# Reading a Minibinder Interface on YhcG, One Substitution at a Time

Our target is the YhcG N-terminal domain-containing protein, from Bacteria.

Target sequence: MGSKKHSKLQKVKGTELNESSQLLQDVRQIITETRAGVAATVNMGLTLLYWKVGDRIRHGVLLAARADYGAEIVATLSRQLVDEYGKGFGEKNLRRMIQFAEIFPEEQIVVTLSRQLSWSHFLALLPLDKPFQRDFYAEMCRVEGWSVRTLRQKN

Starting binder: MSERERLSEEAFRELAAILQALDANEGNMGIMGDLTEELNAFEDRAKAELTPEELNAVFARVLS

Predicted complex (target, then binder):
Amino acid sequence: MGSKKHSKLQKVKGTELNESSQLLQDVRQIITETRAGVAATVNMGLTLLYWKVGDRIRHGVLLAARADYGAEIVATLSRQLVDEYGKGFGEKNLRRMIQFAEIFPEEQIVVTLSRQLSWSHFLALLPLDKPFQRDFYAEMCRVEGWSVRTLRQKN
Amino acid sequence: MSERERLSEEAFRELAAILQALDANEGNMGIMGDLTEELNAFEDRAKAELTPEELNAVFARVLS
Repeated sequence: MGSKKHSKLQKVKGTELNESSQLLQDVRQIITETRAGVAATVNMGLTLLYWKVGDRIRHGVLLAARADYGAEIVATLSRQLVDEYGKGFGEKNLRRMIQFAEIFPEEQIVVTLSRQLSWSHFLALLPLDKPFQRDFYAEMCRVEGWSVRTLRQKN
Repeated sequence: MSERERLSEEAFRELAAILQALDANEGNMGIMGDLTEELNAFEDRAKAELTPEELNAVFARVLS
């Protein structure tokens, strides 16, 4: 009696566990894909933040009558922004954001690239000397889904 | 390994570590800001030790 009950329960449990295992895998996939989408959205927002800050400052500096006046604008702005938002807005970081907007002057291109590229990709692209080299690596990283943390494994 | 190759290899490893840390800390603006300052310091040191061509190759390498 008890052995037969346990046997039947184990069979039903085995079938339910197989279906539960598939359900678990499906739920895991939903969680993983949704978390990746959220992370990508946050990354895009932060990348666009840096671009927009750089672009706005770049236009302000272009209105300056002299280069030394433009440099003073950046230094003054940096001190105020560091006080309010932290060391991430240090003067050299603001200049990097300005460089970002100079190299990629069209917001829509940055929006498109940032769907696939992280801030670390842009930080590695900006120092490259040649526009064709930057375009090549940006497109390869976007198409192939390369991340900086895995680049050593790919040669 | 020549001295030039050793300097370039060390620069590559340092750069890769900073950029990997940035990827690991996406969404944390404070940590990302600190890591970007580390990158700035790295770039200053690397410009003193490497030619522009060598440094360009290091940046290209972390992307390839």

Every structure and every outcome here is computed; nobody has measured how tightly any of these designs binds.

## 1. Leu19→Phe

We begin on the binder's first helix, at position 19. Scored: Leu19→Phe. Predicted verdict: a large loss. In the starting design, Leu19 packs against the target's Ser120 and Val148. With Phe there, the model no longer settles on a trustworthy placement, so there are no new contacts to read. Both side chains are hydrophobic, so the likelier problem is the bulk of the ring. The starting design remains the best design so far.

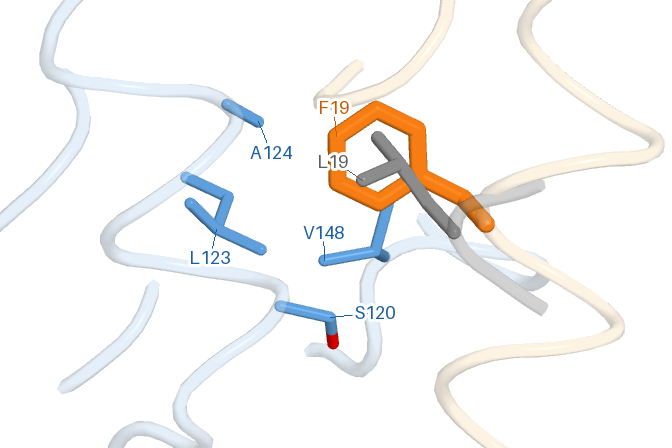
Close-up of Leu19→Phe, old side chain gray and new one orange, with the target's Ser120, Leu123, Ala124 and Val148 in blue. These views use one predicted model apiece and draw its polar contacts as dashes; the text goes by what most predictions agree on, which may be fewer bonds.

## 2. Glu43→Ile

Now to the second helix. Taken alone, the Glu43→Ile mutant may well bind the target far less tightly than the best design so far, according to the prediction. Glu43 forms a salt bridge with the target's Arg96. Ile carries no charge and cannot replace that bridge, which probably leaves the arginine without its partner. The model finds no reliable pose for this mutant, so its own contacts stay unknown. The starting design still stands.

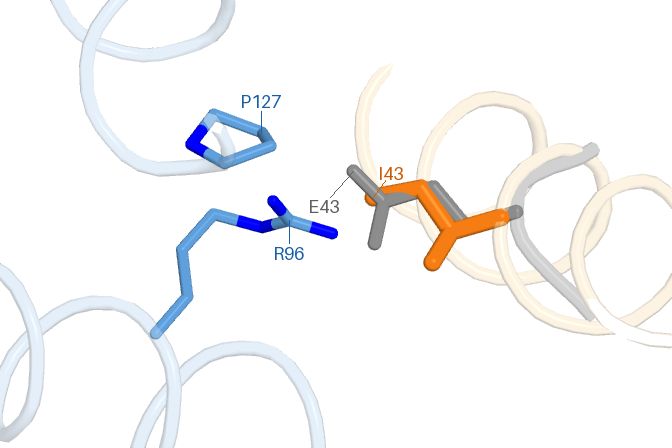
Close-up of Glu43→Ile, the mutant laid onto the earlier design's pose, with the target's Arg96 and Pro127.

## 3. Glu37→Met

Position 37 is also on the second helix. In the Glu37→Met mutant, the interaction with the target is predicted to be weakened, plainly though not drastically. Glu37 starts with a hydrogen bond to the target's Asn93. Met37 instead lies against the target's Lys87. Methionine's side chain is a poor hydrogen-bonding partner, so a polar contact has probably been traded for a less useful one beside a charged lysine. We carry on from the starting design.

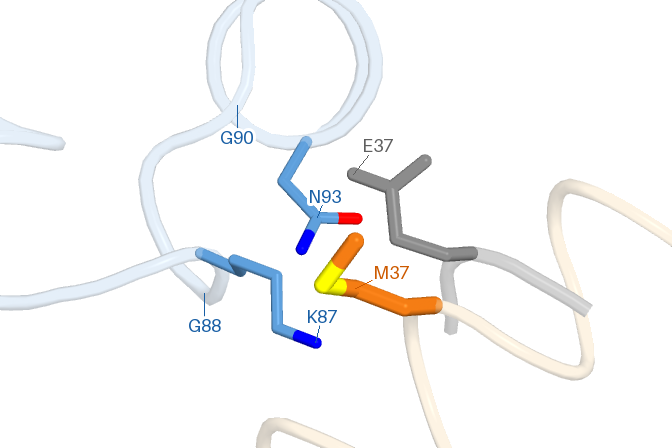
Close-up of Glu37→Met, with the target's Lys87, Gly88, Gly90 and Asn93.

## 4. Leu63→Tyr

Over to the third helix, near the end of the chain. For this binder, Leu63→Tyr is predicted to hinder binding, and by a large amount. Leu63 sits among the target's His121, Ala124, Leu125, Tyr137 and Cys141, a largely hydrophobic setting. Once Tyr is in place, the model cannot commit to a pose. One plausible reason is that tyrosine brings a polar hydroxyl into surroundings that offered leucine greasy contact. The mutant is dropped.

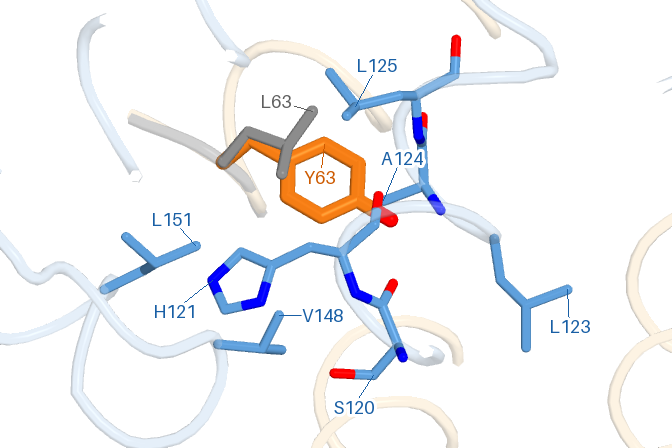
Close-up of Leu63→Tyr, the mutant laid onto the earlier design's pose, with the target's Ser120, His121, Leu123, Ala124, Leu125, Val148 and Leu151.

## 5. Glu43→Gln

Back to position 43, with a gentler change: glutamine is close to glutamate in size and still polar, but neutral. Under Glu43→Gln, predicted affinity for the target goes down sharply. The salt bridge to the target's Arg96 is again what the substitution gives up, and again no dependable pose emerges. Since Gln keeps the size and polarity, the missing negative charge is the natural suspect, and that reading fits the isoleucine mutant too. Glu43 stays.

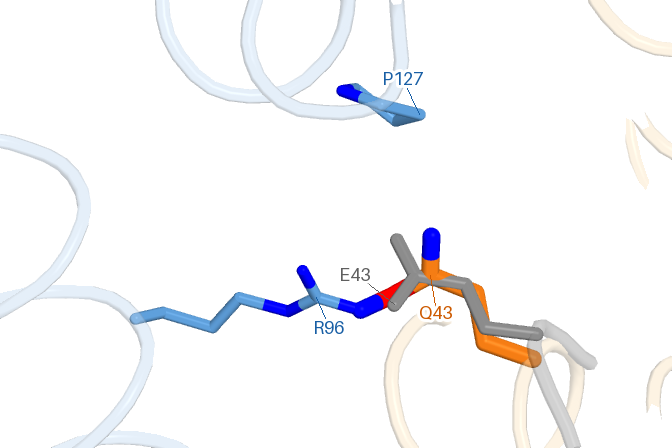
Close-up of Glu43→Gln, with the target's Arg96 and Pro127.

## 6. Asp23→Leu

Position 23 is on the first helix. Scored: Asp23→Leu. Predicted verdict: a large loss. Asp23 hydrogen-bonds to two target serines, Ser118 and Ser120. Leucine's side chain can form no hydrogen bonds, so those serines probably lose a partner and get only a hydrophobic group in return. The model gives no firm pose for the mutant, so we can't say what Leu23 would touch. The starting design is still our reference.

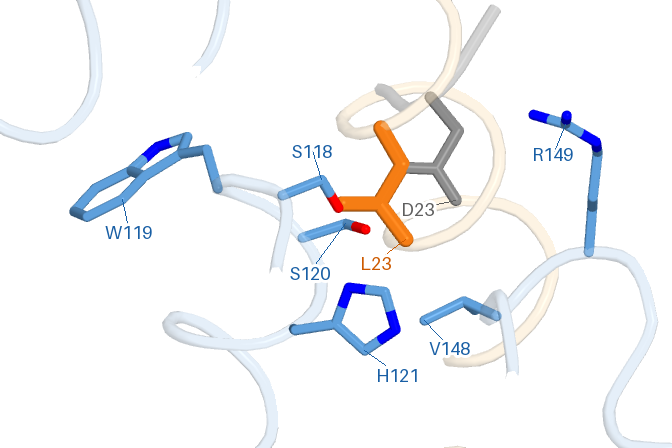
Close-up of Asp23→Leu, the mutant laid onto the earlier design's pose, with the target's Ser118, Trp119, Ser120, His121, Val148 and Arg149.

## 7. Asn40→Asp

Here is a small change on the second helix: an amide becomes an acid. Taken alone, the Asn40→Asp mutant may well bind the target more tightly than the best design so far; the predicted gain is clear. Asn40 packs on the target's Lys92 and hydrogen-bonds to Asn93 and Arg96. Asp40 keeps the Lys92 contact and forms a salt bridge with Arg96. Nearby, the binder's Glu37 gives up its hydrogen bond to Asn93 and forms a salt bridge with the target's Lys87. Added negative charge plausibly suits this basic patch. This mutant becomes the best design so far, and Asp40 is carried forward.

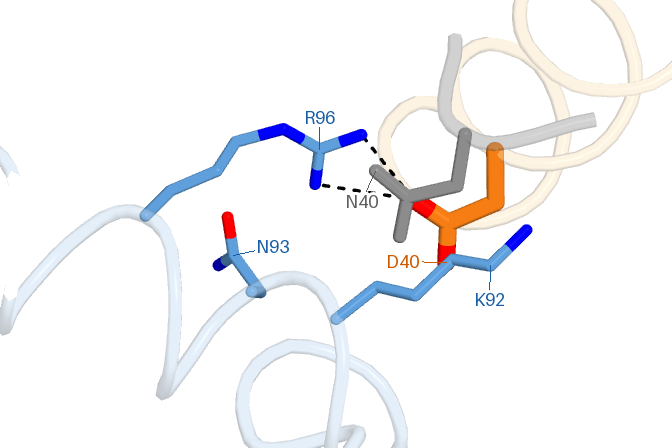
Close-up of Asn40→Asp, with the target's Lys92, Asn93 and Arg96.

## 8. Asp23→Glu

We return to position 23, now keeping the acid but making it longer. In the Asp23→Glu mutant, the interaction with the target is predicted to be preserved, with about the same standing as before. That's a little surprising: the hydrogen bonds to the target's Ser118 and Ser120 are gone, and Glu23 only grazes those serines, Val148 and Arg149. The contacts don't explain why this costs so little, though the retained negative charge may help. Asp23 stays in the best design so far.

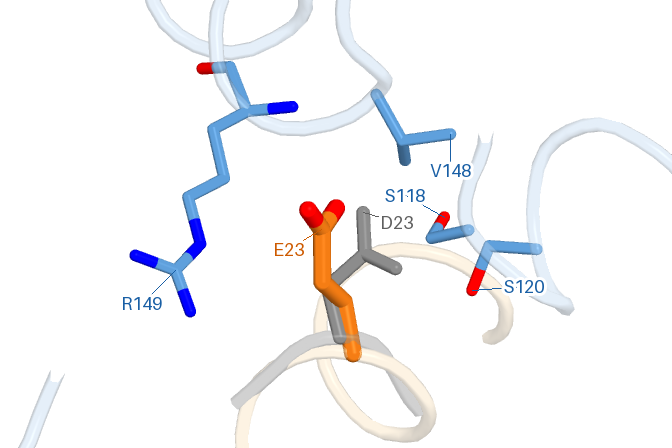
Close-up of Asp23→Glu, with the target's Ser118, Ser120, Val148 and Arg149.

## 9. Asp40→Tyr

What if the new aspartate becomes a large aromatic? For this binder, Asp40→Tyr is predicted to hinder binding badly. Asp40's salt bridge to the target's Arg96 disappears; Tyr40 packs on Asn93 and Arg96 instead. The binder's Glu37 also loses its salt bridge to Lys87, and Leu39 its packing on Arg96. Some contacts appear elsewhere, including one from the binder's Leu22 to Ser120, but they don't seem to compensate. The lost charge is a likely part of the cost. Asp40 is retained.

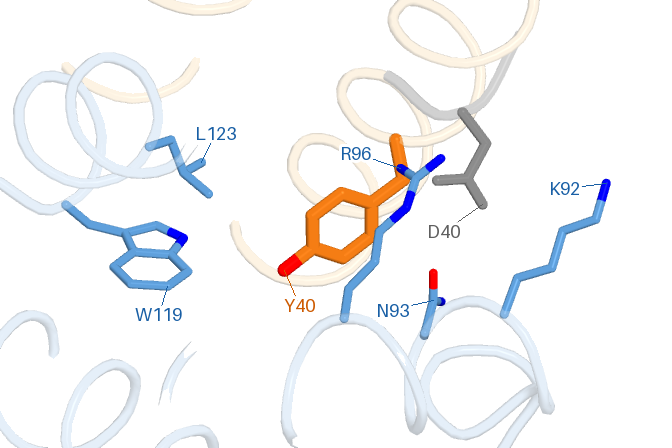
Close-up of Asp40→Tyr, with the target's Lys92, Asn93, Arg96, Trp119 and Leu123.

## 10. Ser64→Leu

Now the binder's very last residue, in a loop. Under Ser64→Leu, predicted affinity for the target holds steady. Ser64 makes only glancing contact with the target's Tyr137 and Trp146. Leu64 packs properly on Tyr137, and the binder's Asn56 picks up a contact with Leu128. More hydrophobic contact, then, but no predicted benefit; perhaps this edge of the interface contributes little. The best design so far keeps its serine.

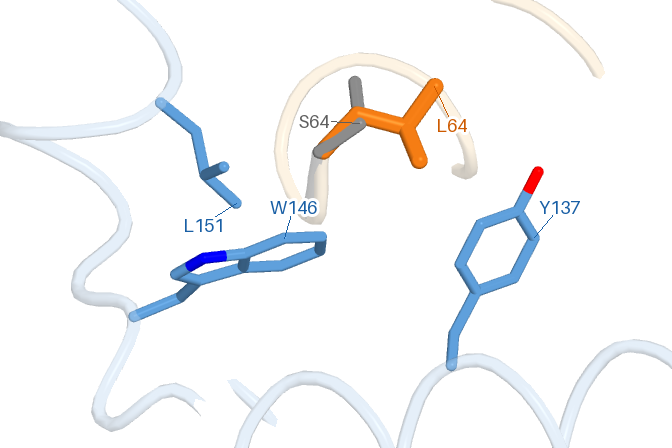
Close-up of Ser64→Leu, with the target's Tyr137, Trp146 and Leu151.

## 11. Glu26→Asp

Position 26 lies in the loop between the first two helices. Scored: Glu26→Asp. Predicted verdict: neutral. Glu26 packs on the target's Asn43, and so does Asp26. The shorter acid keeps both the charge and the one listed contact, so a similar result is unsurprising. With nothing gained, Glu26 remains.

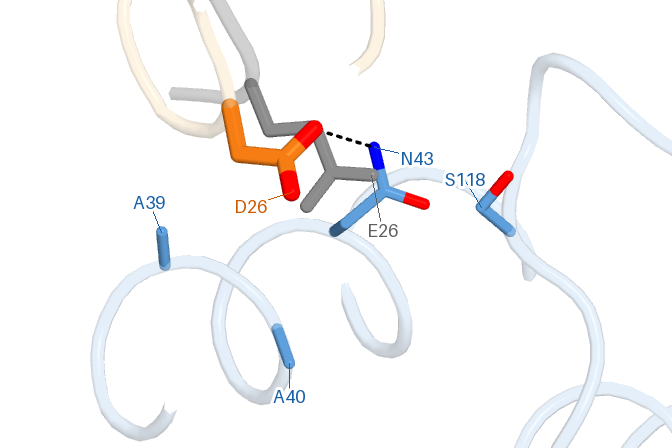
Close-up of Glu26→Asp, with the target's Ala39, Ala40, Asn43 and Ser118.

## 12. Arg13→Val

On the first helix, we swap a long charged side chain for a short hydrophobic one. Taken alone, the Arg13→Val mutant may well bind the target as tightly as the best design so far, the prediction suggests. Arg13 packs on the target's Leu151, whereas Val13 holds no lasting contact. The binder's Met29 also shifts its packing from Leu46 to Phe89. Losing the Arg13 contact appears affordable, so it was probably a minor one. The substitution isn't carried forward.

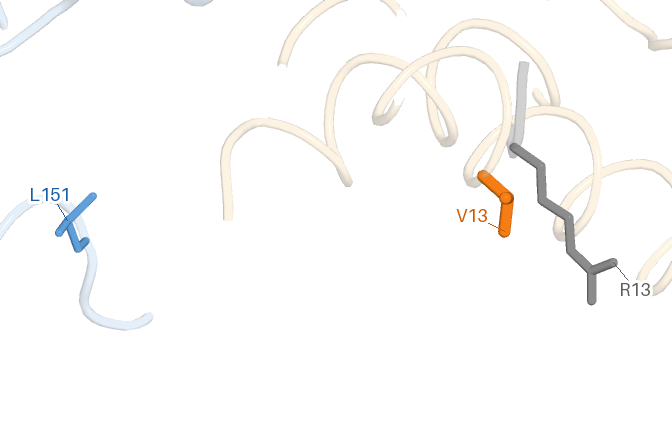
Close-up of Arg13→Val, with the target's Leu151.

## 13. Gly33→Arg

Gly33 is on the second helix, facing a target loop. In the Gly33→Arg mutant, the interaction with the target is predicted to be weakened, a plain loss. The glycine merely skims the target's Lys87 and Gly88; Arg33 packs on both. Yet the binder's Asp34 loses its salt bridge with Lys87, and Leu39 its packing on Arg96. Placing a positive arginine beside a positive lysine is probably unfavorable, even with more contact. Glycine stays.

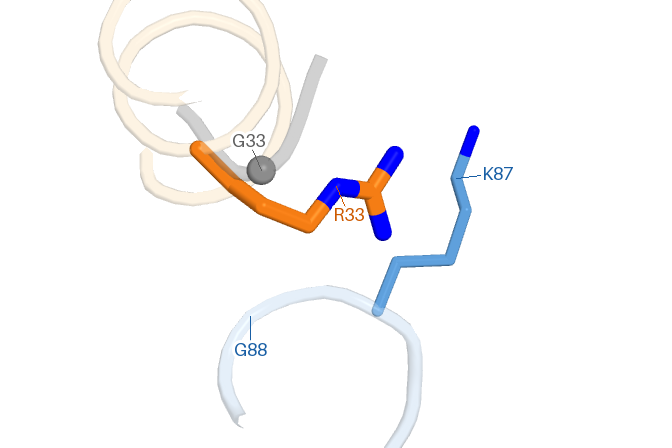
Close-up of Gly33→Arg, with the target's Lys87 and Gly88.

## 14. Leu63→Phe

Position 63 again, this time with an aromatic ring and no hydroxyl. For this binder, Leu63→Phe is predicted to be binding-neutral. Phe63 keeps every partner Leu63 had: the target's His121, Ala124, Leu125, Tyr137 and Cys141. Small shifts elsewhere include the binder's Leu19 losing Val148. So a ring can apparently be accommodated here, which makes tyrosine's hydroxyl the stronger suspect in the earlier failure. Leu63 remains in the best design so far.

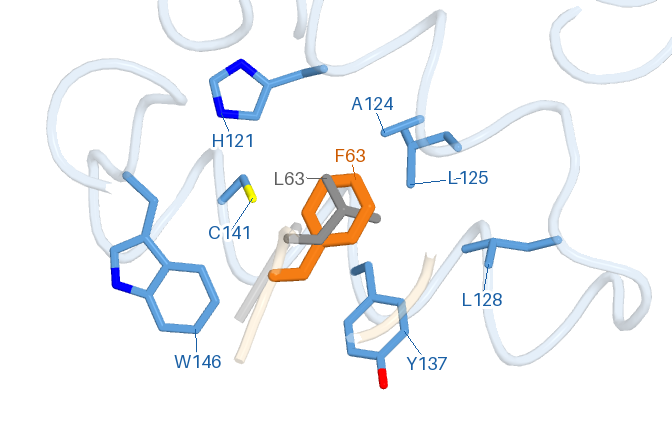
Close-up of Leu63→Phe, with the target's His121, Ala124, Leu125, Leu128, Tyr137, Cys141 and Trp146.

## 15. Glu26→Ile

Back in the loop, we replace the acid with a branched hydrophobic residue. Under Glu26→Ile, predicted affinity for the target goes up, a clear gain. Where Glu26 packs only on the target's Asn43, Ile26 reaches Ala39, Val42, Asn43 and Leu46. Three of those four are hydrophobic, so a greasy side chain probably suits them better than a charged one. This mutant is the new best design so far, carrying both Asp40 and Ile26.

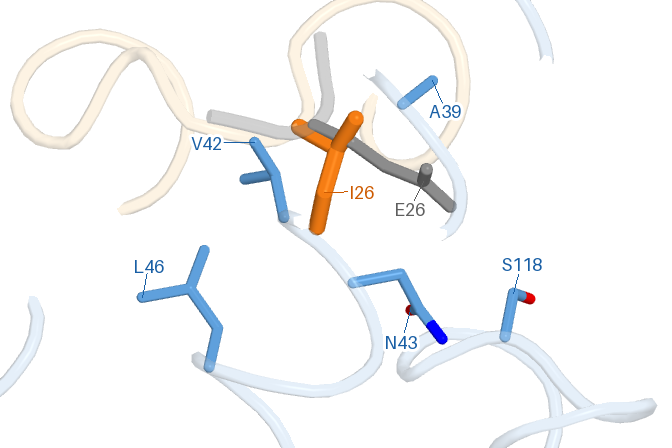
Close-up of Glu26→Ile, with the target's Ala39, Val42, Asn43, Leu46 and Ser118.

## 16. Asp40→Glu

Same charge, slightly longer side chain. Scored: Asp40→Glu. Predicted verdict: a large loss. On paper, Glu40 looks fine: it keeps the packing on the target's Lys92 and the salt bridge to Arg96, and adds a hydrogen bond to the backbone of Asn93. But the whole pose shifts, and the binder's Leu39 no longer packs on Arg96. The extra length may be what disturbs the fit, though the local contacts don't account for so large a drop. Asp40 stays.

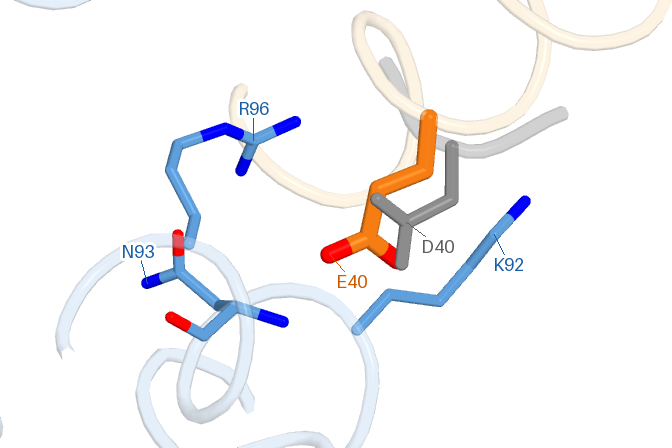
Close-up of Asp40→Glu, with the target's Lys92, Asn93 and Arg96.

## 17. Asp40→Arg

Finally, we reverse the charge. Taken alone, the Asp40→Arg mutant may well bind the target far less tightly than the best design so far, by the model's estimate. Asp40 sits against the target's Lys92 and bridges to Arg96; an arginine would bring positive charge to positive charge, and repulsion is the likely result. No convincing pose comes back. The substitution is set aside.

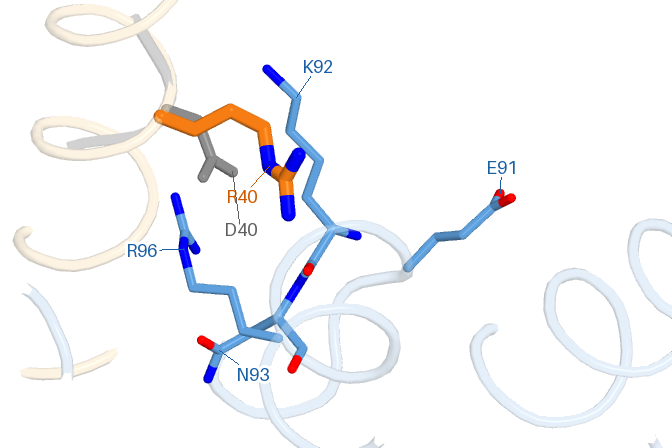
Close-up of Asp40→Arg, the mutant laid onto the earlier design's pose, with the target's Glu91, Lys92, Asn93 and Arg96.

## The final design

The overall best is the starting design with Glu26→Ile/Asn40→Asp, predicted to be a large improvement on where we began.

Final binder: MSERERLSEEAFRELAAILQALDANIGNMGIMGDLTEELDAFEDRAKAELTPEELNAVFARVLS

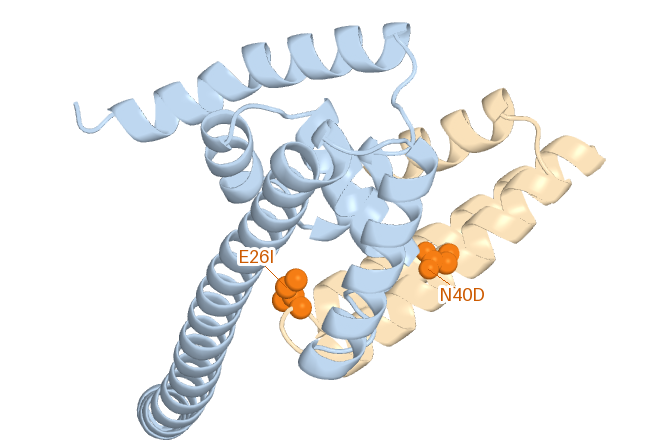
The whole final complex, target pale blue and binder pale orange, with the side chains that differ from the start shown as orange spheres.

## What this target wants from a binder

The predictions favor an acidic second helix facing the target's basic patch of Lys87, Lys92 and Arg96. Position 43 wants glutamate: neutral Gln and Ile both fare far worse. Position 40 wants aspartate specifically, since Asn is weaker and Glu, Tyr and Arg are much worse. Glu37 is preferred over Met, and position 33 is better left as glycine than given a positive charge.

Beside that patch, the target offers hydrophobic ground. At position 26, Ile is favored for reaching Ala39, Val42 and Leu46, while Asp and Glu rank alike below it. Position 63 accepts Leu or Phe but not Tyr, so keep it hydrophobic and free of a hydroxyl. Position 19 prefers Leu to the bulkier Phe.

Near the target's Ser118 and Ser120, position 23 should stay acidic: Asp and Glu look equivalent, Leu much worse. Positions 13 and 64 seem forgiving in the single changes tried.

What to avoid, then, is positive charge near the basic patch, lost acids at 23, 37, 40 and 43, and the assumption that more contacts mean a better design. Arg33 and Glu40 both gained contacts locally, and both are predicted to be worse.